Client: How does a binder grip a site made mostly of loops, where a tryptophan, prolines and other nonpolar groups sit among arginines and exposed backbone? The target is a thiol-disulfide isomerase, or thioredoxin, from Frankiaceae.

Its sequence is: MIPAVDRKPAPAMSGRTLTGDAFDLSSIRGRPAVVNFWASWCGPCRAETRALVEMAQTHPEVAFIGVNREADGSSAARAFVRDNAVRYPNIVDERGTVAARWNVPGLPTTFVLDSDGRIAARLFSAVTSESLNAVIAGLT

The starting minibinder, of 81 residues, is: GYRRYFEEALRRFEELGLEERFKKQVEALRRAREKDLSREEALKALAAVIRSMENGGLVKNEKDDAAYEFLMEVYARVYAQ

In silico complex, binder last:
């Protein structure tokens, strides 16, 4: 976990969700957040989804946001979120503009933000309930 | 510096039999291995390889996915330095 004095603000993020709603990261200010970059073709992304969904359900004080990197439209991504009961918003990043701004090397990549919108952790491998819980607990 | 991480990545592509399929990526890893890179330069080099595999949908099967996943693990380990 990055010490609070060394944290940097998360880059801006806005766009349309998989359901067509507008989303802006500024809307969750005041809450810690988990921002997960993923795609349905990505094996480790599929492997971590249950942990993300469970943690979202058990931590209502934390905002969960997905950023979907499907290049060929959102049909596979919409099926995936439906099939896995992913209920938190997922921004469409088909062109990769958000991923580039966030300096995402590849998938999955998960950012944990503190309540001030600063990056407290970057996770570059599939997360587990244990690893997410440890990072979220460190915010408090 | 970071030579051993690129060696590990190259060995993984060889073990999976992917050297010809990902020839450009293997060549980029070899070039990076021969340089005295800083941590940030090593991360940038790894990210470029990872993204080049992603472009054009090159990750199509379990072997491709295993190589992609391993590169992300190497990236995470270099990041933790």
């Amino acid at each position: 976990m990055i010490p609070a004095v060394d944290r940097k603000p998360a880059p801006a993020m806005s766009g349309r969700t998989l359901t067509g709603d507008a989303f802006d990261l500024s809307s969750i200010r005041g809450r810690p957040a988990v921002v997960n970059f993923w795609a349905s073709w990505c094996g480790p992304c599929r492997a971590e989804t249950r942990a993300l969904v469970e943690m979202a359900q058990t931590h209502p004080e934390v905002a969960f946001i997905g950023v979907n990197r499907e290049a060929d439209g959102s049909s596979a991504a919409r099926a995936f979120v439906r099939d896995n009961a992913v209920r938190y918003p997922n921004i469409v990043d088909e062109r990769g503009t958000v991923a580039a701004r966030w300096n995402v090397p590849g998938l999955p990549t998960t950012f944990v933000l503190d309540s001030d919108g600063r990056i407290a952790a970057r996770l570059f491998s599939a997360v587990t309930s244990e690893s997410l819980n440890a990072v979220i607990a460190g915010l408090t | 510096g970071y030579r051993r991480y690129f060696e590990e990545a190259l060995r993984r592509f060889e073990e999976l039999g992917l050297e010809e399929r990902f020839k450009k990526q293997v060549e980029a890893l070899r070039r990076a291995r021969e340089k005295d890179l800083s941590r940030e330069e090593a991360l940038k080099a790894l990210a470029a390889v990872i993204r080049s595999m992603e472009n054009g949908g090159l990750v199509k099967n379990e072997k491709d996915d295993a190589a992609y996943e391993f590169l992300m693990e190497v990236y995470a380990r270099v990041y933790a330095q």

Consultant: It has to cover the greasy surface without leaving polar groups buried and unpaired. The starting design approaches with helix 3, helix 4 and the loop between them. Every structure here is computed, and every effect comes from comparing predicted interfaces rather than from measurement. Each trial mutates the best design so far, the incumbent, and is judged against it.

Client: Trial 1 makes Y75H and Y79F in helix 4. Y75 rests on target P105 and F124, while Y79 touches target F124 and hydrogen-bonds to R122. What happens?

Consultant: The pair is predicted to bind worse. H75 keeps the same neighbors, but F79 holds only F124. Removing the hydroxyl probably costs the bond to R122, though the smaller, more polar histidine may share the blame.

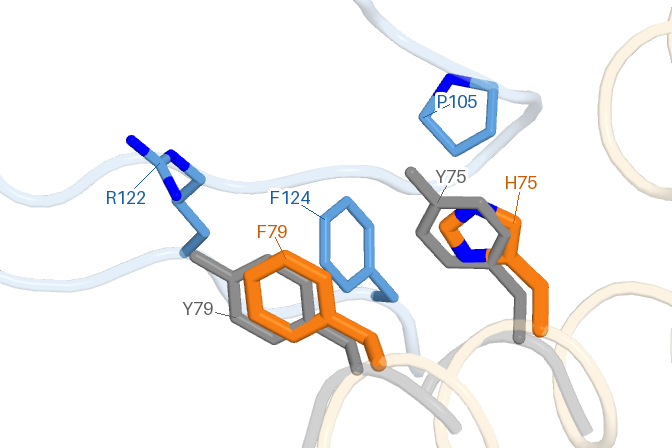
Y75H and Y79F beside target P105, R122 and F124, with old side chains gray, new ones orange and target residues blue. In every panel, a dashed line is a polar contact in that particular model; the text counts only contacts that most of the models share.

Client: Trial 2 combines I50V in helix 3 with Y79A. I50 just grazes target P105 and G106, and Y79 meets target R122 and F124.

Consultant: Predicted affinity is lower, so the starting design stays. V50 still grazes its neighbors, A79 keeps F124 but loses R122, and binder R51 loses a hydrogen bond to the backbone of target V104. Shortening both side chains may loosen the fit.

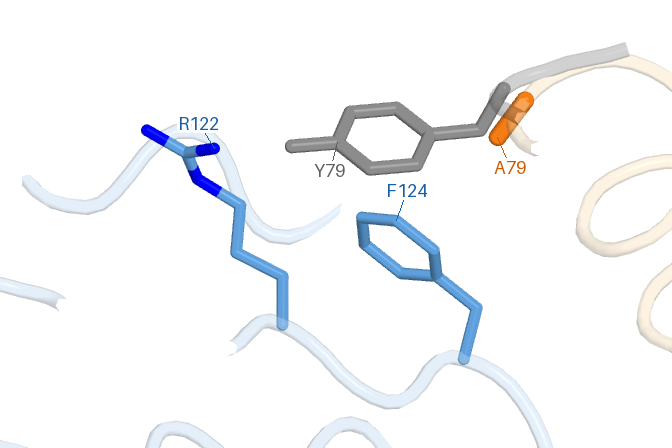
Y79A with target R122 and F124.

Client: Trial 3 makes K24R in helix 2 and K60R in the loop. Neither lysine has a lasting contact with the target.

Consultant: This is a predicted gain, and both mutations enter the incumbent. Neither arginine settles against the target either, so the contacts do not explain it.

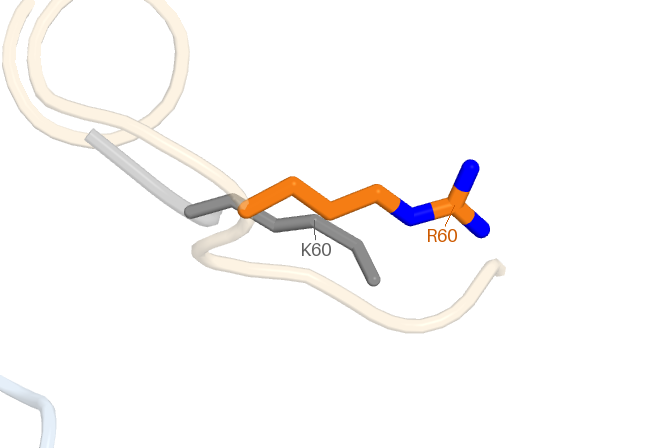
K60R, with no target residue near enough to be drawn.

Client: What about trial 4, E54M and M72N? E54, in helix 3, forms a salt bridge with target R69. M72, in helix 4, lies against target P105, G106, L107 and F124.

Consultant: There is a large predicted loss. M54 trades the salt bridge for packing against target W41, G106 and L107, and N72 only skims the methionine's partners. Binder Y68 leaves W41 and picks up G106. A short polar amide probably suits that nonpolar patch poorly, but the missing charge pair could matter as much.

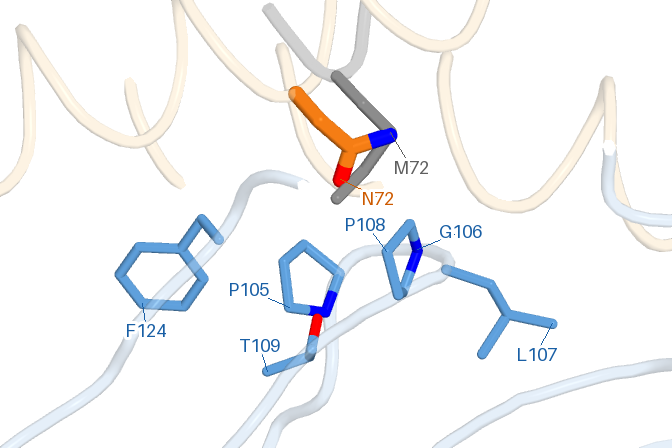
M72N among target P105, G106, L107, P108, T109 and F124.

Client: Trial 5 pairs A9V in helix 1 with V59I in the loop. A9 has no regular target partner, and V59 leans on target W41.

Consultant: It is predicted to bind far worse. I59 still meets W41 and V9 gains no partner, so the contacts offer no explanation. The extra bulk might strain the loop or the binder's own fold.

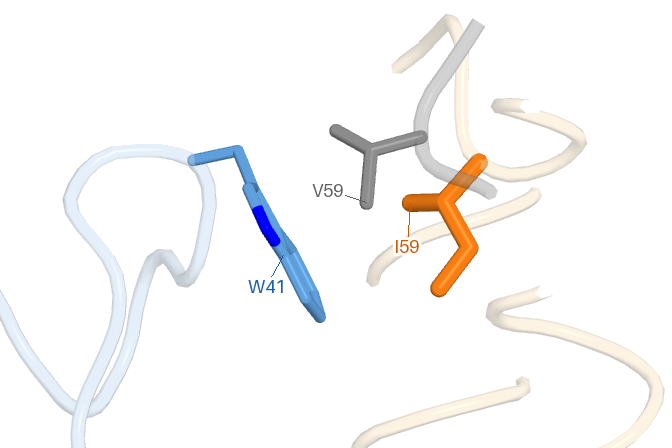
V59I next to target W41.

Client: Trial 6 makes D65N and Y68G in helix 4. In the incumbent, D65 brushes target W41, while Y68 packs against it and hydrogen-bonds to the backbone of target L107.

Consultant: Predicted affinity is far lower, and the binder cannot be placed reliably on the target. Glycine removes both ring and hydroxyl and tends to destabilize helices. That makes Y68G the likelier cause, although D65N is not tested separately.

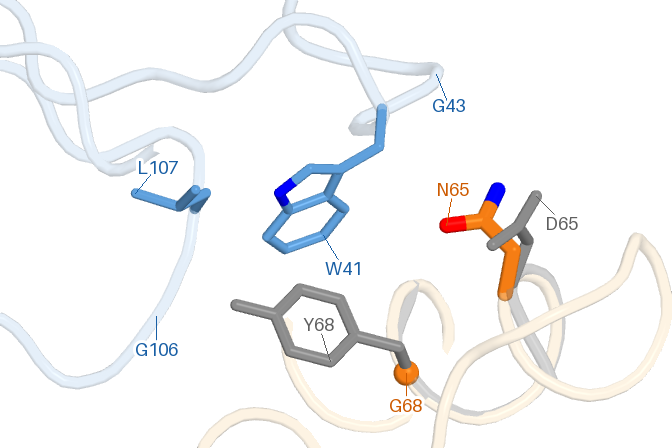
Y68G and D65N, overlaid on the earlier design's pose, with target W41, G43, G106 and L107.

Client: Trial 7 tries E54D and M72F, changing the partner of target R69 and the methionine on target P105, G106, L107 and F124.

Consultant: The predicted loss is large, with no trustworthy binding arrangement. Aspartate keeps the charge but has less reach, and phenylalanine stays nonpolar but cannot bend like methionine. Length and shape may therefore count as well as chemical class.

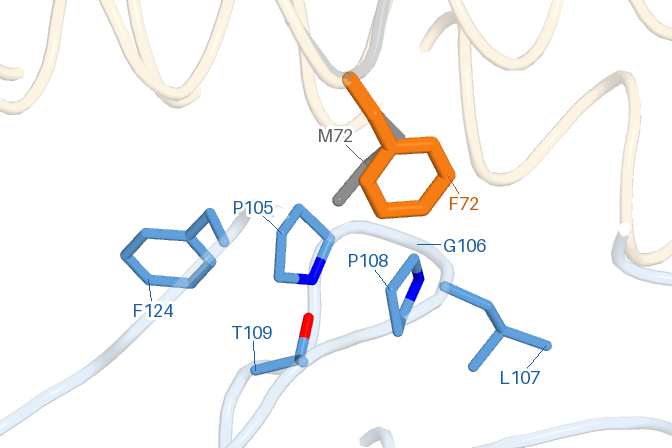
M72F, superimposed on the earlier design's pose, with target P105 through T109 and F124.

Client: In trial 8, V59M changes the loop's contact with target W41, and E69V replaces a helix 4 glutamate that rests on target P44.

Consultant: That design is predicted to bind worse. Both new residues keep those partners, but binder M72 loses target L107. This suggests that a substitution can preserve its own contact while disturbing packing elsewhere.

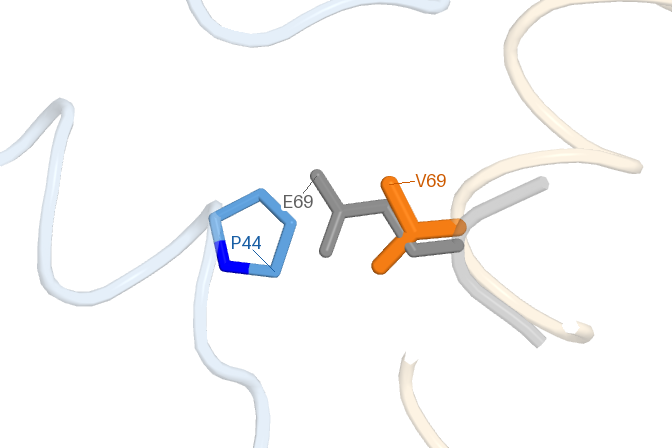
E69V beside target P44.

Client: Trial 9 brings Y68K and E69I. Y68 touches target W41 and bonds to the L107 backbone, and E69 sits against target P44. How does it fare?

Consultant: Predicted affinity falls sharply, and the binder's position becomes uncertain. Lysine can donate a hydrogen bond, but it lacks a flat, rigid ring to set against tryptophan. As with glycine, losing the tyrosine is a plausible cause, though E69I may contribute.

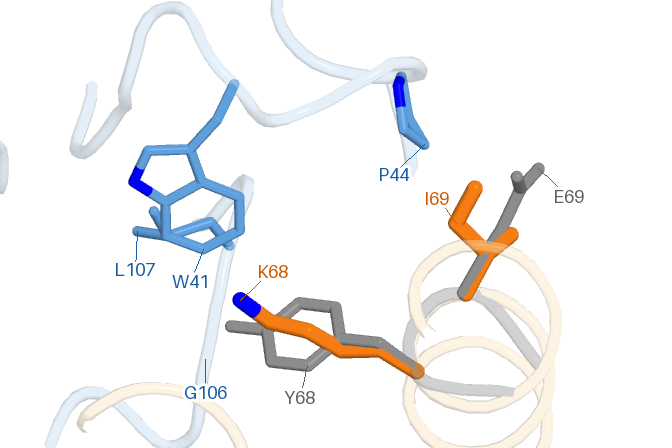
Y68K and E69I, placed on the earlier design's pose, with target W41, P44, G106 and L107.

Client: Trial 10 is E54W with A76E. E54 pairs with target R69, and A76, in helix 4, touches target F124.

Consultant: It is predicted to bind much worse. W54 lies against target W41 and L107, E76 keeps F124 and hydrogen-bonds to target S125, and binder R51 reaches target P105. However, the salt bridge disappears and binder Y68 loses W41. The new contacts apparently cannot repay what they displace.

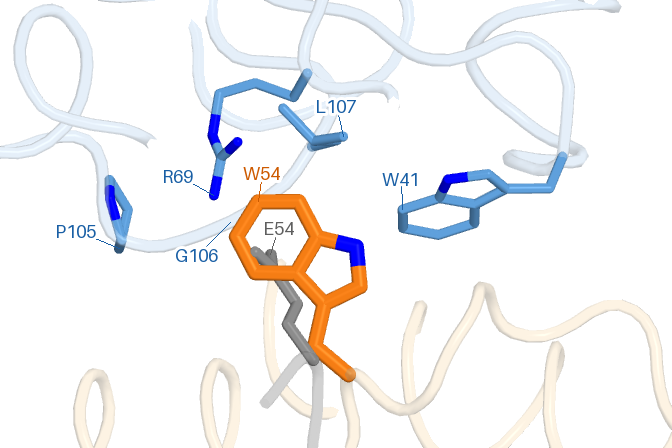
E54W with target W41, R69, P105, G106 and L107.

Client: Trial 11 makes V59F and Y75E, where the valine meets target W41 and the tyrosine covers target P105 and F124.

Consultant: A large predicted loss follows, and no dependable complex emerges. Phenylalanine may crowd W41, in keeping with the losses when isoleucine or methionine replaces V59. Glutamate would also bring a charge to a nonpolar surface, so either mutation could be responsible.

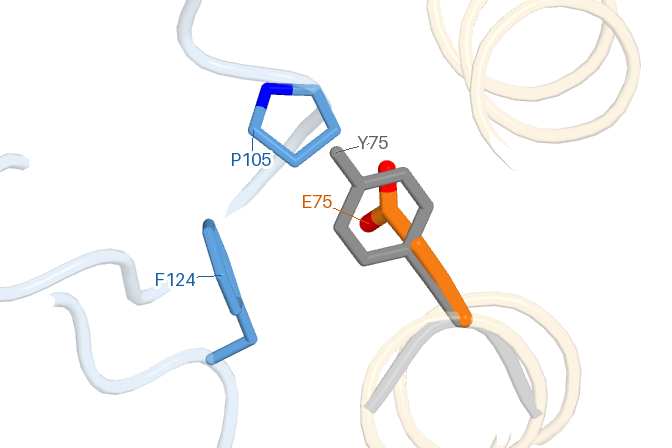
Y75E, overlaid on the earlier design's pose, with target P105 and F124.

Client: Trial 12 makes L58H in the loop and D65K in helix 4. L58 has no persistent target contact, and D65 only brushes target W41.

Consultant: Predicted affinity is higher, and this becomes the incumbent, with K24R and K60R retained. H58 finds no steady partner and K65 still just brushes W41, so the contacts leave the gain unexplained. A change in surface charge or loop conformation is possible, and neither mutation can be credited alone.

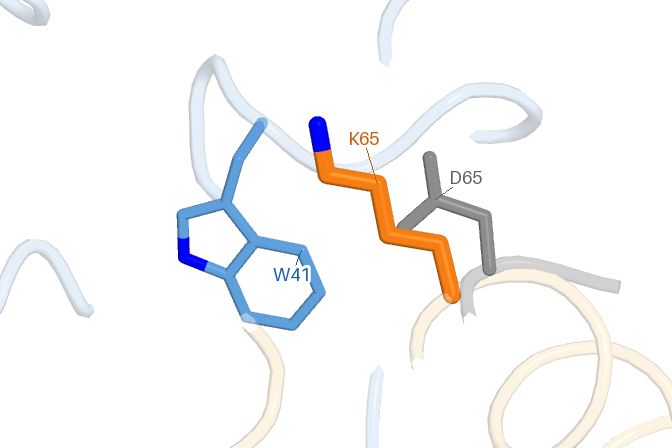
D65K near target W41.

Client: Trial 13 combines M72F and Y75V. Both original residues touch target P105 and F124, and M72 also meets target G106 and L107.

Consultant: The variant is predicted to bind far worse, with no reliable placement. Both trials containing M72F end this way, hinting that the ring fits poorly, but neither isolates it. Valine may also be too short to cover what the tyrosine does.

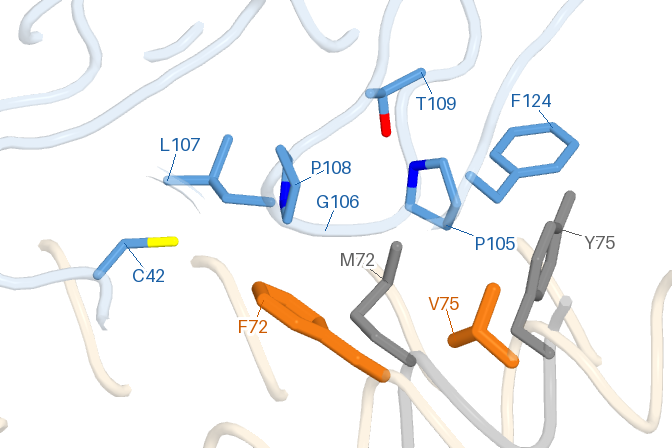
M72F and Y75V with target C42, P105 through T109 and F124.

Client: Trial 14 tries K65M and A76E. K65 lightly touches target W41, and A76 sits against target F124.

Consultant: The result is a large predicted loss. M65 packs against target W41, C42 and P44, and E76 stays on F124. A76E also appears in trial 10, so a carboxylate beside that phenyl ring may be costly, though removing the lysine could hurt too.

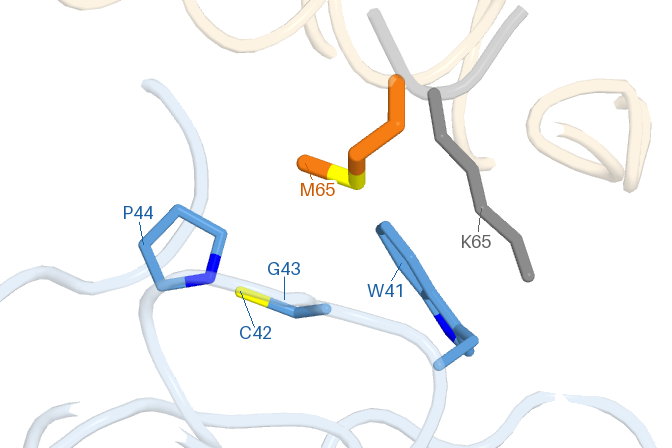
K65M with target W41, C42, G43 and P44.

Client: Trial 15 makes Y75M and Y79E. In this incumbent both tyrosines rest on target F124, and Y75 also touches target P105.

Consultant: Predicted affinity is much lower. Those contacts persist, and binder E79 and E40 form salt bridges with target R122. But binder R39 comes close to that same positive charge, binder V59 and Y68 lose target W41, and Y68 stops packing against target L107. The binder seems to shift toward R122 at the expense of its nonpolar grip.

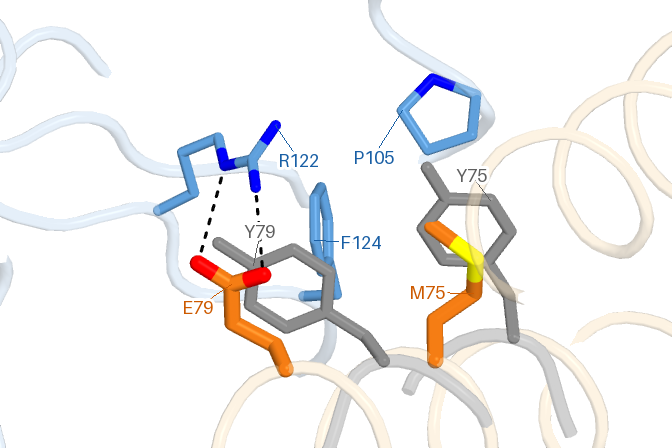
Y79E and Y75M beside target P105, R122 and F124.

Client: Trial 16 pairs E54L with E69P. Binder E54 now touches target W41 as well as pairing with target R69, and binder E69 rests on target P44.

Consultant: It is predicted to bind far worse. L54 keeps W41, P69 keeps P44, and binder R51 gains a hydrogen bond to target N103, but the salt bridge is gone. That loss is a likely cause, as is proline's tendency to distort a helix.

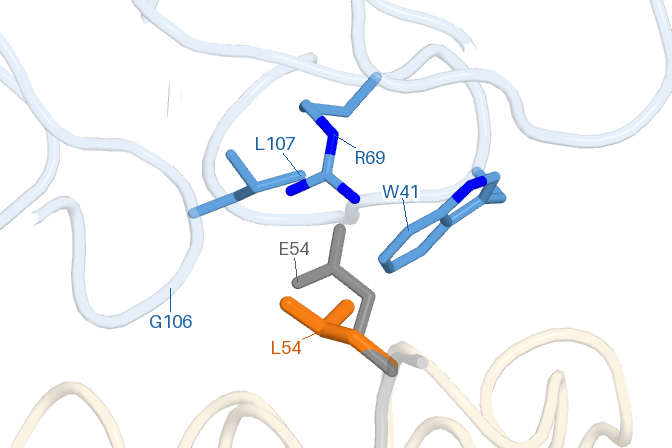
E54L with target W41, R69, G106 and L107.

Client: Which design is best overall?

Consultant: The incumbent from trial 12, carrying K24R, L58H, K60R and D65K. It is predicted to bind far better than the start, although none of its new side chains makes a firm target contact.

Its sequence is: GYRRYFEEALRRFEELGLEERFKRQVEALRRAREKDLSREEALKALAAVIRSMENGGHVRNEKDKAAYEFLMEVYARVYAQ

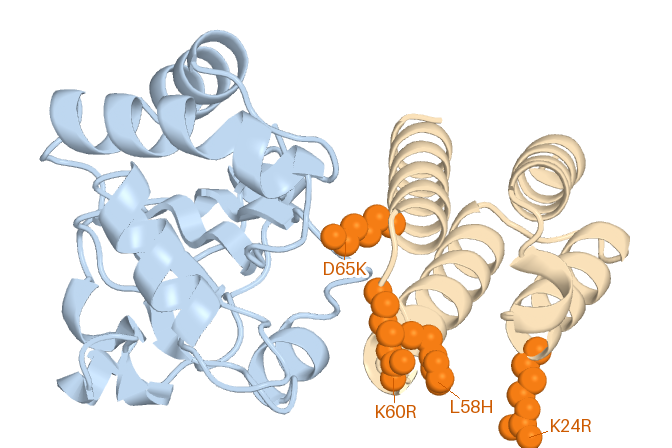
The final complex, with the target pale blue, the binder pale orange and side chains that differ from the start as orange spheres.

Client: So what does this target want from a binder?

Consultant: The mutations come in pairs, so preferences at single positions are inferences. Around target W41, the predictions favor a compact valine at binder position 59, a tyrosine at 68 that also bonds to the target's L107 backbone, and a glutamate at 54 long enough to reach target R69. Across target P105, G106, L107 and F124, they favor a flexible, nonpolar methionine at binder position 72, supported by tyrosines at 75 and 79 and a small alanine at 76. Binder A47 and I50 help cover P105, and binder E69 rests on target P44.

The predictions disfavor extra bulk at 59, acidic side chains against F124, glycine or proline within helix 4, and new contacts that pull binder Y68 off W41. They favor keeping the central side chains intact and varying the positions outside that core.